# Side-chain recognition between a minibinder and a Bacillus DUF2513 protein

The starting design is a 65-residue minibinder that lays two helices against its target, a DUF2513 domain-containing protein from Bacillus.

Target sequence: MKLNRDCMRDVLLTVEEEVGFKDRVSIQTLHTFSRLKEYKLVDIFYCVEKLTEAGFIKGITYKGGADVSELTFEGHEFIESIRDDDVWNKTKNELGKVGGATLPIIVELATSFLKTKLGLPV

Starting binder sequence: DEEEKYEAARAILHAFQKFFSEQLRLFRENAGRTGASEEDFEEFRYQLAQQQRELYEDLQRLINQ

The two are predicted to dock like this:
């Protein structure tokens, strides 16, 4: 199953915005939020699963469902590089040239574009 | 309005999640007495997850009327 990159970003943004300290929400609850309501539940579930495996969110995945509690420290750092629409669009454009990528490659590209935008060493 | 429906749906889903978590806690607490295995636990969790999915699907239909 292919990772929906916009869904992945919208999951991260929604967790930051809507999941409070010591809160825990199901993917069904996540699906009700404005950023996520237009995606299919299966896409949200897959994104939550991959973001949990990558260490960007704290979650529990199980047969038939998943729960999410918070962004990890790495998740907080990553979301800053993709929050900017210009950086995100450049990242997606480069990924489109290679036909897809894993989360580590997405992180590396987004970080590089953000550094370039800020005038920092790449 | 539309956002009020989503807020009500979130409240209902939150209540079910509390119930779901409590049922899992009780299942594990009683596992020694009942002889339940980890496989029995995972099947029980799967059944509750299916109920949660069905509840959500029902709520979506009500929101989209």
């Amino acid at each position: 199953m292919k990772l929906n990159r916009d869904c992945m970003r919208d999951v991260l943004l929604t967790v930051e915005e809507e999941v409070g300290f010591k809160d825990r929400v199901s993917i069904q609850t996540l699906h009700t939020f404005s950023r996520l309501k237009e995606y299919k539940l299966v896409d949200i579930f897959y994104c939550v699963e991959k973001l949990t495996e990558a260490g960007f969110i704290k979650g529990i995945t199980y047969k038939g469902g998943a729960d999410v509690s918070e962004l990890t420290f790495e998740g907080h750092e990553f979301i800053e590089s993709i929050r900017d629409d210009d950086v995100w669009n450049k990242t997606k454009n480069e990924l489109g040239k290679v036909g897809g990528a894993t989360l580590p490659i997405i992180v590396e590209l987004a970080t590089s574009f953000l550094k370039t935008k800020l005038g920092l060493p790449v | 309005d539309e956002e009020e429906k989503y807020e009500a749906a979130r409240a209902i889903l939150h209540a079910f999640q509390k119930f779901f978590s409590e049922q899992l806690r009780l299942f594990r607490e009683n596992a020694g007495r009942t002889g339940a295995s980890e496989e029995d636990f995972e099947e029980f969790r799967y059944q509750l997850a299916q109920q949660q999915r069905e509840l959500y699907e029902d709520l979506q239909r009500l929101i989209n009327q």

Nothing here is measured; structures and outcomes alike are computed predictions.

On the binder's first helix, Tyr6, Arg10 and Leu13 meet a largely helical stretch of the target from Gln28 to Lys37. Further along, Gln17 hydrogen-bonds to the backbone of target Arg24 and Ser26, and Phe20 rests on target Tyr62. On the second helix, Arg45, Tyr46 and Ala49 cover target Tyr62 to Gly64, while Gln52 and Tyr56 lie against target Gln28. Tyr56 also reaches target His31 and Leu41.

Each mutant carries one substitution in the binder and is compared with the template, the best design up to that point.

## Phe20Lys

Carrying Phe20Lys, the binder is predicted to bind better than the starting design. Phenylalanine at this first-helix position only packs against target Tyr62. Lysine hydrogen-bonds to that tyrosine and forms a salt bridge with target Asp67, so a flexible, positive side chain seems the better match for these strand residues. Elsewhere, binder Tyr56 trades target Leu41 for Thr32, and binder Gln52 eases away from target Gln28. The mutant becomes the template.

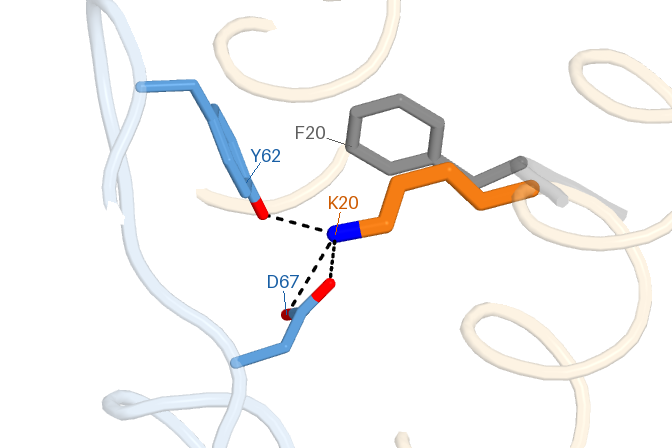
Phe20Lys beside target Tyr62 and Asp67, with the old side chain in gray, the new one in orange and target residues in blue. Each close-up shows one of several predicted models, with close polar atoms joined by dashes; the text follows the consensus of the predictions, so the two can differ.

## Arg53Gln

Arg53Gln is modelled as stabilizing for binding. The arginine, on the second helix, merely grazes target Gln28, whereas glutamine hydrogen-bonds to it. An amide can both donate and accept hydrogen bonds, and the shorter side chain may place its polar end at a more suitable distance. Binder Tyr56 gives up its contact with target Thr32. Gln53 joins Lys20 in the template.

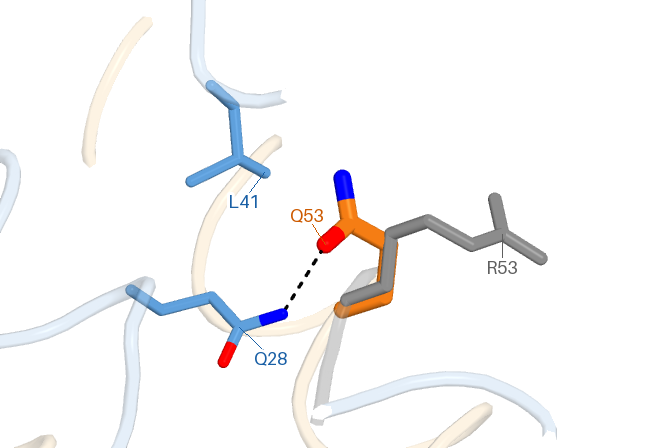
Arg53Gln with target Gln28 and Leu41.

## Ala49Leu

For Ala49Leu, the computed binding verdict is unfavorable. Alanine sits on the second helix against target Tyr62 and Gly64. Leucine touches the same residues, but the hydrogen bond from binder Lys20 to target Tyr62 disappears. The added bulk appears to disturb a neighboring interaction without finding a new partner, and the template keeps alanine.

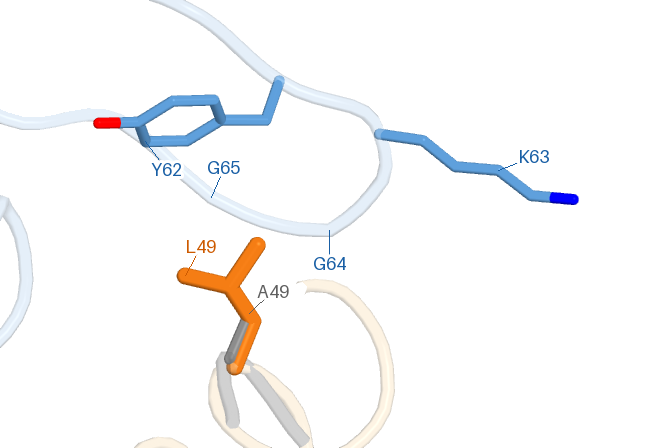
Ala49Leu beside the target segment from Tyr62 to Gly65.

## Tyr6Gln

After Tyr6Gln, predicted affinity for the target is much lower. Near the start of the first helix, the tyrosine lies against target Thr32 and Lys37; glutamine retains only a glancing contact with Thr32. An aromatic ring offers a broad surface to a threonine methyl group or a lysine's hydrocarbon chain, which a narrow, polar side chain probably cannot replace. Tyr6 stays.

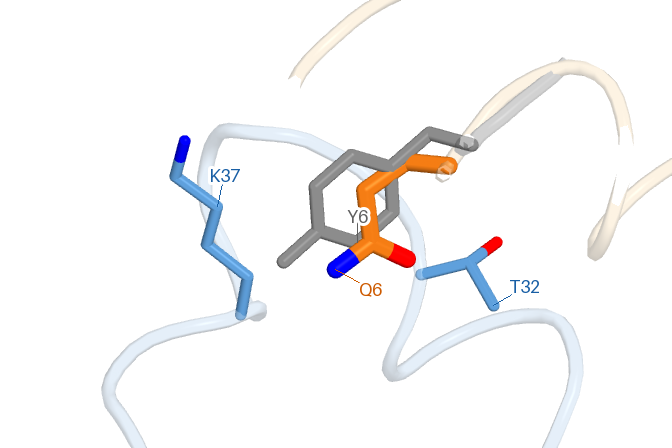
Tyr6Gln with target Thr32 and Lys37.

## Tyr46Asp

The Tyr46Asp mutant is expected to bind the target far worse. From the second helix, tyrosine covers target loop residues Lys63 and Gly64, while aspartate hardly reaches them or Tyr62. Its charge yields no salt bridge with the lysine, so it seems to surrender packing for little return. Binder Leu13 gains contact with target Gln28, and binder Gln17 loses a hydrogen bond that it makes to target Asp67 in the current template. The substitution is set aside.

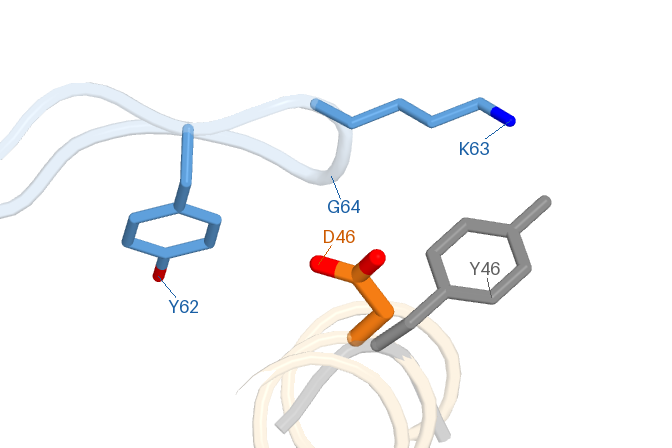
Tyr46Asp with target Tyr62, Lys63 and Gly64.

## Ala49Met

If Ala49Met is applied to the binder, binding is predicted to fall sharply. Methionine keeps alanine's contacts with target Tyr62 and Gly64 and extends to Gly65. However, binder Lys20 loses its hydrogen bond to target Tyr62, and binder Tyr46 comes off target Gly64. As with leucine, a larger residue seems to be accommodated at its neighbors' expense. The template is unchanged.

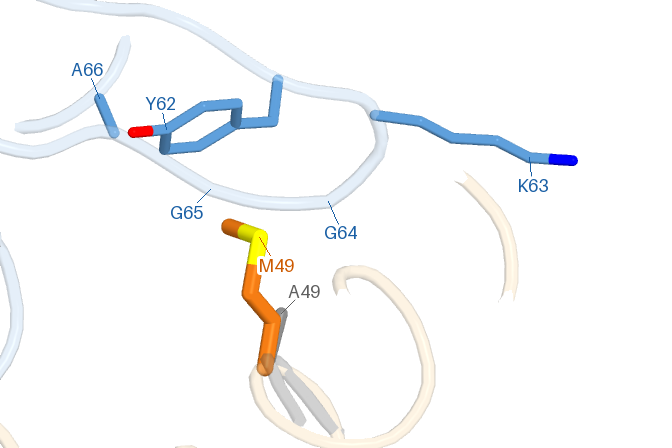
Ala49Met beside the target segment from Tyr62 to Ala66.

## Ala49Ile

With Ala49Ile, the binder is modelled as binding far worse than the template. Isoleucine meets target Tyr62 and Gly64 as alanine does, yet binder Tyr46 again loses its hold on target Gly64. Leucine, methionine and isoleucine differ in shape but all exceed alanine in size, which suggests that the helix approaches the target too closely here for a large side chain. Ala49 is retained.

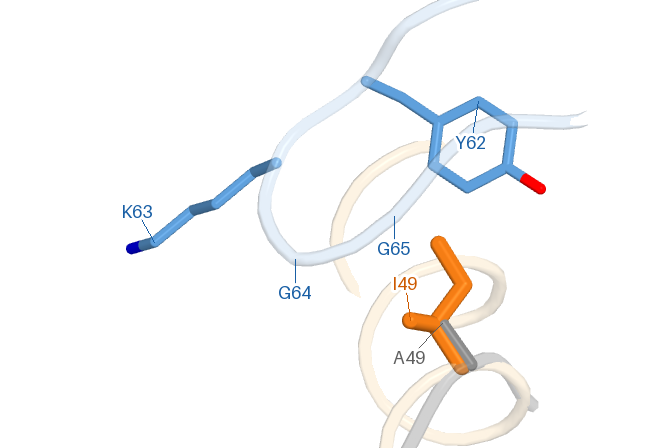
Ala49Ile with target Tyr62, Lys63, Gly64 and Gly65.

## Tyr46Thr

The prediction for Tyr46Thr is a strong destabilization of binding. Threonine preserves the tyrosine's contact with target Lys63 but not the one with Gly64. Since this neutral residue fares poorly, as aspartate does, the likely common cause is the loss of a ring large enough to span the loop. The template keeps Tyr46.

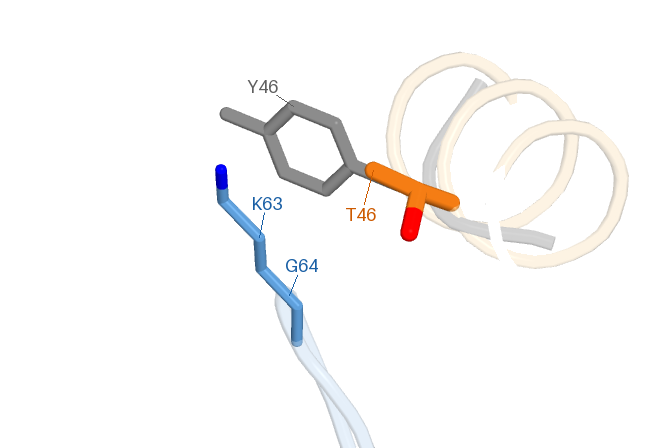
Tyr46Thr with target Lys63 and Gly64.

## Gln52His

For Gln52His, the modelled effect on binding is strongly unfavorable. In the template, this second-helix glutamine only brushes target Ser26, Gln28 and Tyr62, and histidine remains in similarly faint contact with Ser26 and Gln28. A rigid ring may fit less readily than a flexible amide, but the contacts do not explain so large an effect. Gln52 stays.

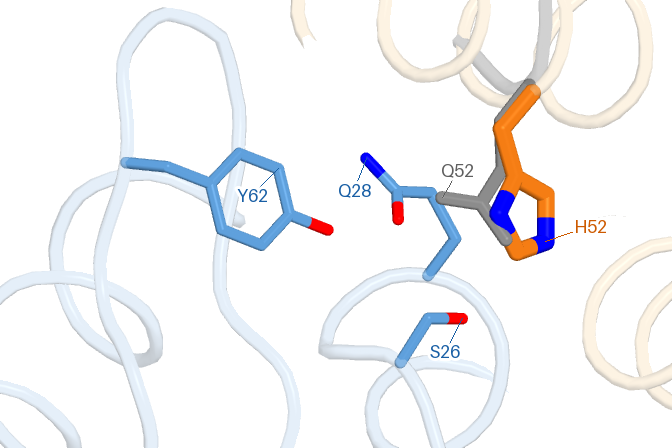
Gln52His with target Ser26, Gln28 and Tyr62.

## Leu13His

After Leu13His, computed affinity is far lower. The template's leucine, on the first helix, sits loosely beside target Gln28, Thr29 and Thr32. Histidine packs more closely on Gln28 and Thr29, and binder Gln52 gains a hydrogen bond to target Ser26 and packing against target Gln28. These gains leave the outcome unexplained, although partly burying a polar ring in place of a hydrocarbon could carry a cost. Leucine is kept.

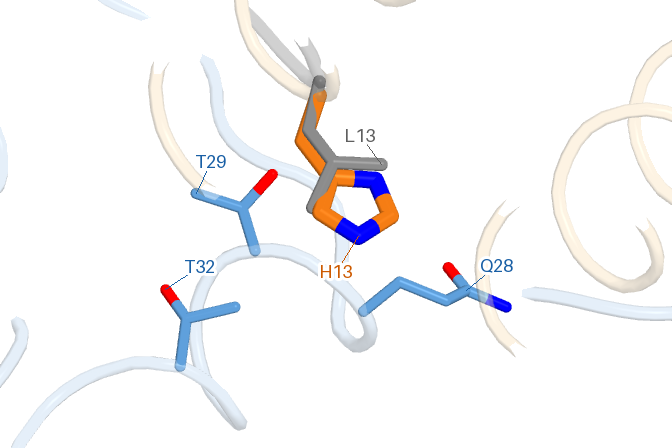
Leu13His with target Gln28, Thr29 and Thr32.

## Gln52Ala

The Gln52Ala mutant is predicted to bind much more weakly. Of glutamine's light contacts with target Ser26, Gln28 and Tyr62, only a trace of the one with Gln28 survives. Together with the histidine result, this suggests that the amide's length and polarity matter more than its sparse contacts reveal. The template again keeps Gln52.

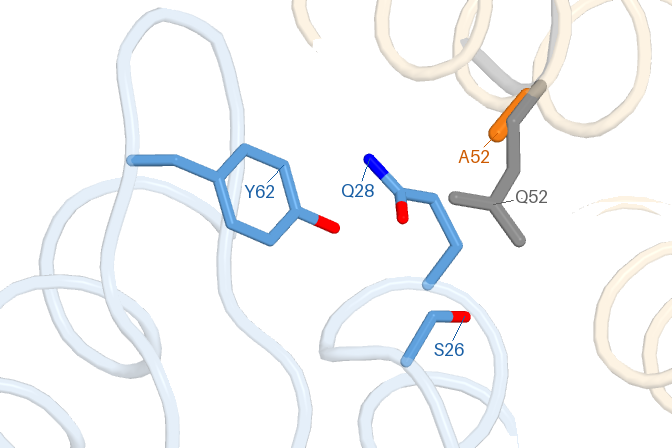
Gln52Ala with target Ser26, Gln28 and Tyr62.

## Gln17Tyr

If Gln17Tyr is introduced, binding is expected to drop steeply. The template's glutamine hydrogen-bonds from the first helix to target Asp67. With tyrosine, the binder cannot be placed reliably on the target, so no new contacts can be assigned. The ring may be too large for the space beside the target's Asp23 to Ser26 loop, but this is conjecture. The mutant is not carried forward.

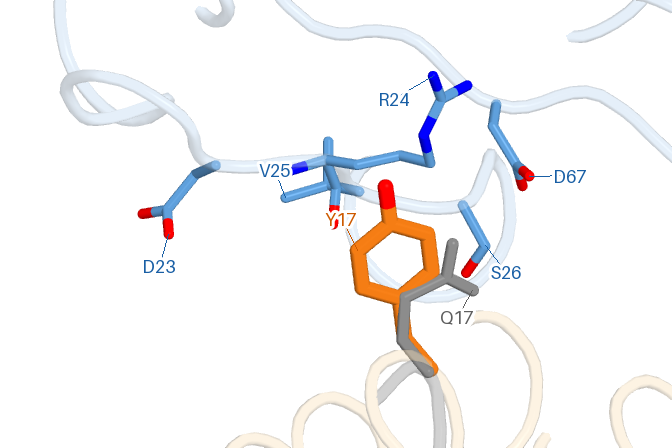
Gln17Tyr superimposed on the template's pose, with target Asp23 to Ser26 and Asp67.

## Arg10Lys

Carrying Arg10Lys, the binder has far weaker predicted binding than the template. Both side chains reach from the first helix to lie against target Thr32 and Phe33, but only arginine hydrogen-bonds to the Thr32 backbone. Closer packing of binder Leu13 against target Gln28 and Thr29 does not compensate. Because the charge is conserved, the reach and planar hydrogen-bonding geometry of the guanidinium group probably make the difference. Arg10 remains.

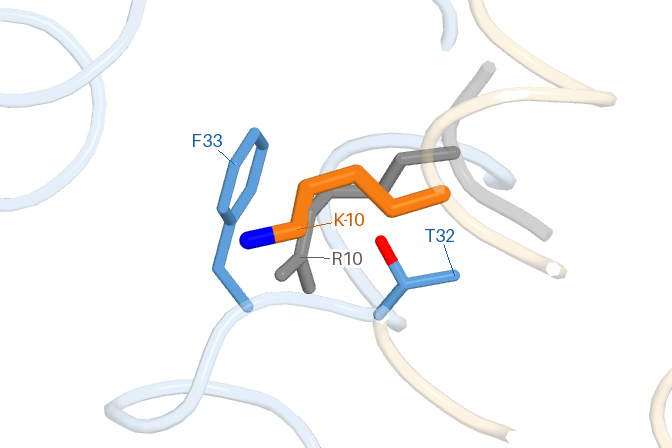
Arg10Lys with target Thr32 and Phe33.

## Gln17Asp

Gln17Asp is computed to stabilize binding. In place of glutamine's hydrogen bond to target Asp67, aspartate settles against target Val25 and Ser26, hydrogen-bonding to the Ser26 backbone and to the side chains of Ser26 and Thr29. A compact carboxylate is a good acceptor for backbone NH and hydroxyl groups, which plausibly explains why it suits a site where tyrosine does not.

Nearby, binder Leu13 closes on target Gln28 and Thr29, and binder Gln52 gains a hydrogen bond to target Ser26. Asp17 enters the template alongside Lys20 and Gln53.

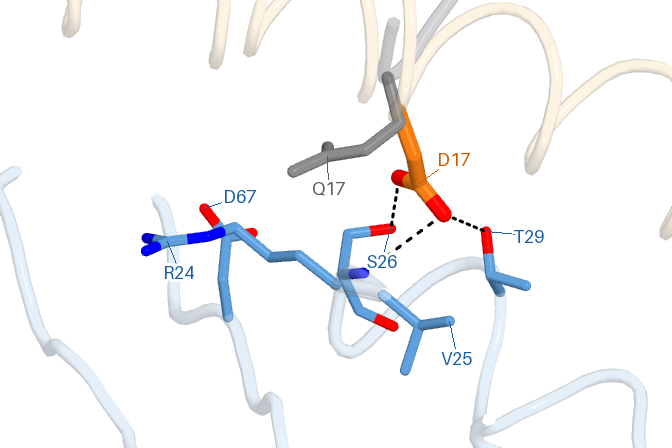
Gln17Asp with target Arg24, Val25, Ser26, Thr29 and Asp67.

## Arg33Glu

For Arg33Glu, the predicted binding verdict is about neutral. Neither residue makes lasting contact with the target from this far end of the first helix, which is presumably why even a charge reversal matters little. The template retains arginine.

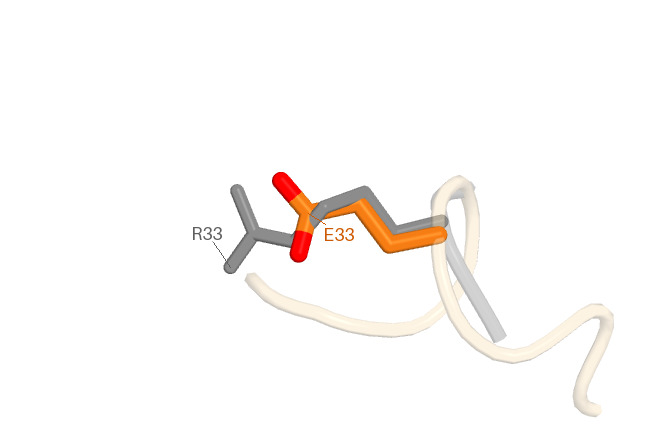
Arg33Glu, with no target residue near enough to be drawn.

## Lys20Tyr

After Lys20Tyr, modelled affinity is much lower. Tyrosine rests against target Tyr62, as the original phenylalanine does, and forfeits lysine's hydrogen bond to that residue and its salt bridge with target Asp67. Binder Tyr46 also loses target Gly64, and binder Gln52 loses its hydrogen bond to target Ser26. Both aromatic residues trail lysine, suggesting that this site rewards charge pairing over ring packing. Lys20 stays.

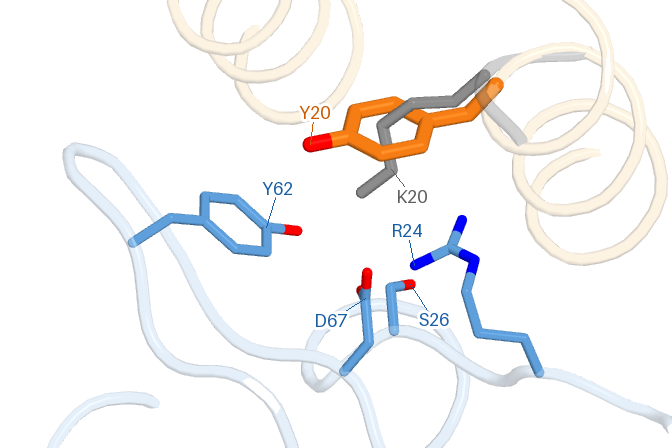
Lys20Tyr with target Arg24, Ser26, Tyr62 and Asp67.

## The design with Gln17Asp, Phe20Lys and Arg53Gln

The highest-ranked design of the series combines Gln17Asp, Phe20Lys and Arg53Gln. It is predicted to bind far better than the starting design, and its interface is modelled with confidence.

Final binder sequence: DEEEKYEAARAILHAFDKFKSEQLRLFRENAGRTGASEEDFEEFRYQLAQQQQELYEDLQRLINQ

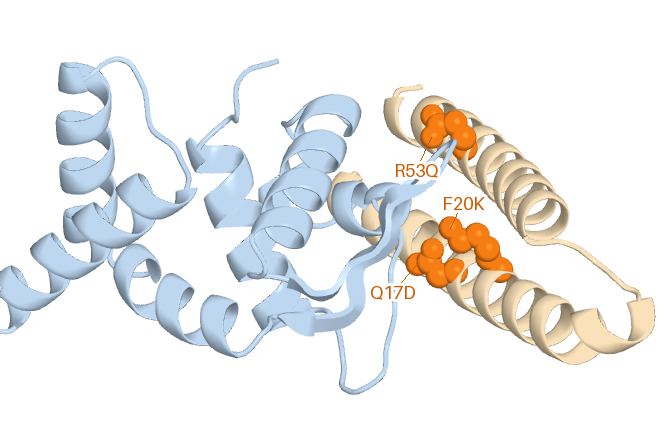
The whole final complex, with the target in pale blue, the binder in pale orange and the side chains that differ from the start as orange spheres.

## What this target wants from a binder

The predictions favor polar side chains matched to particular partners: aspartate at binder position 17 for target Ser26 and Thr29, lysine at 20 for target Tyr62 and Asp67, and arginine at 10 for target Thr32. Glutamines at binder positions 52 and 53 serve target Ser26 and Gln28.

For packing, they favor tyrosine at binder position 6 against target Thr32 and Lys37, tyrosine at 46 over target Lys63 and Gly64, leucine at 13 beside target Gln28 and Thr29, and a small alanine at 49. In the final model, binder His14 also engages target Asp23, binder Arg45 meets target Tyr62, and binder Tyr56 contacts target Gln28, His31 and Leu41, though no mutant tests these positions.

The predictions disfavor added bulk at binder position 49, aromatic rings at 17 or 20, smaller polar residues at 6 or 46, histidine at 13 or 52, alanine at 52, and even the conservative change to lysine at 10.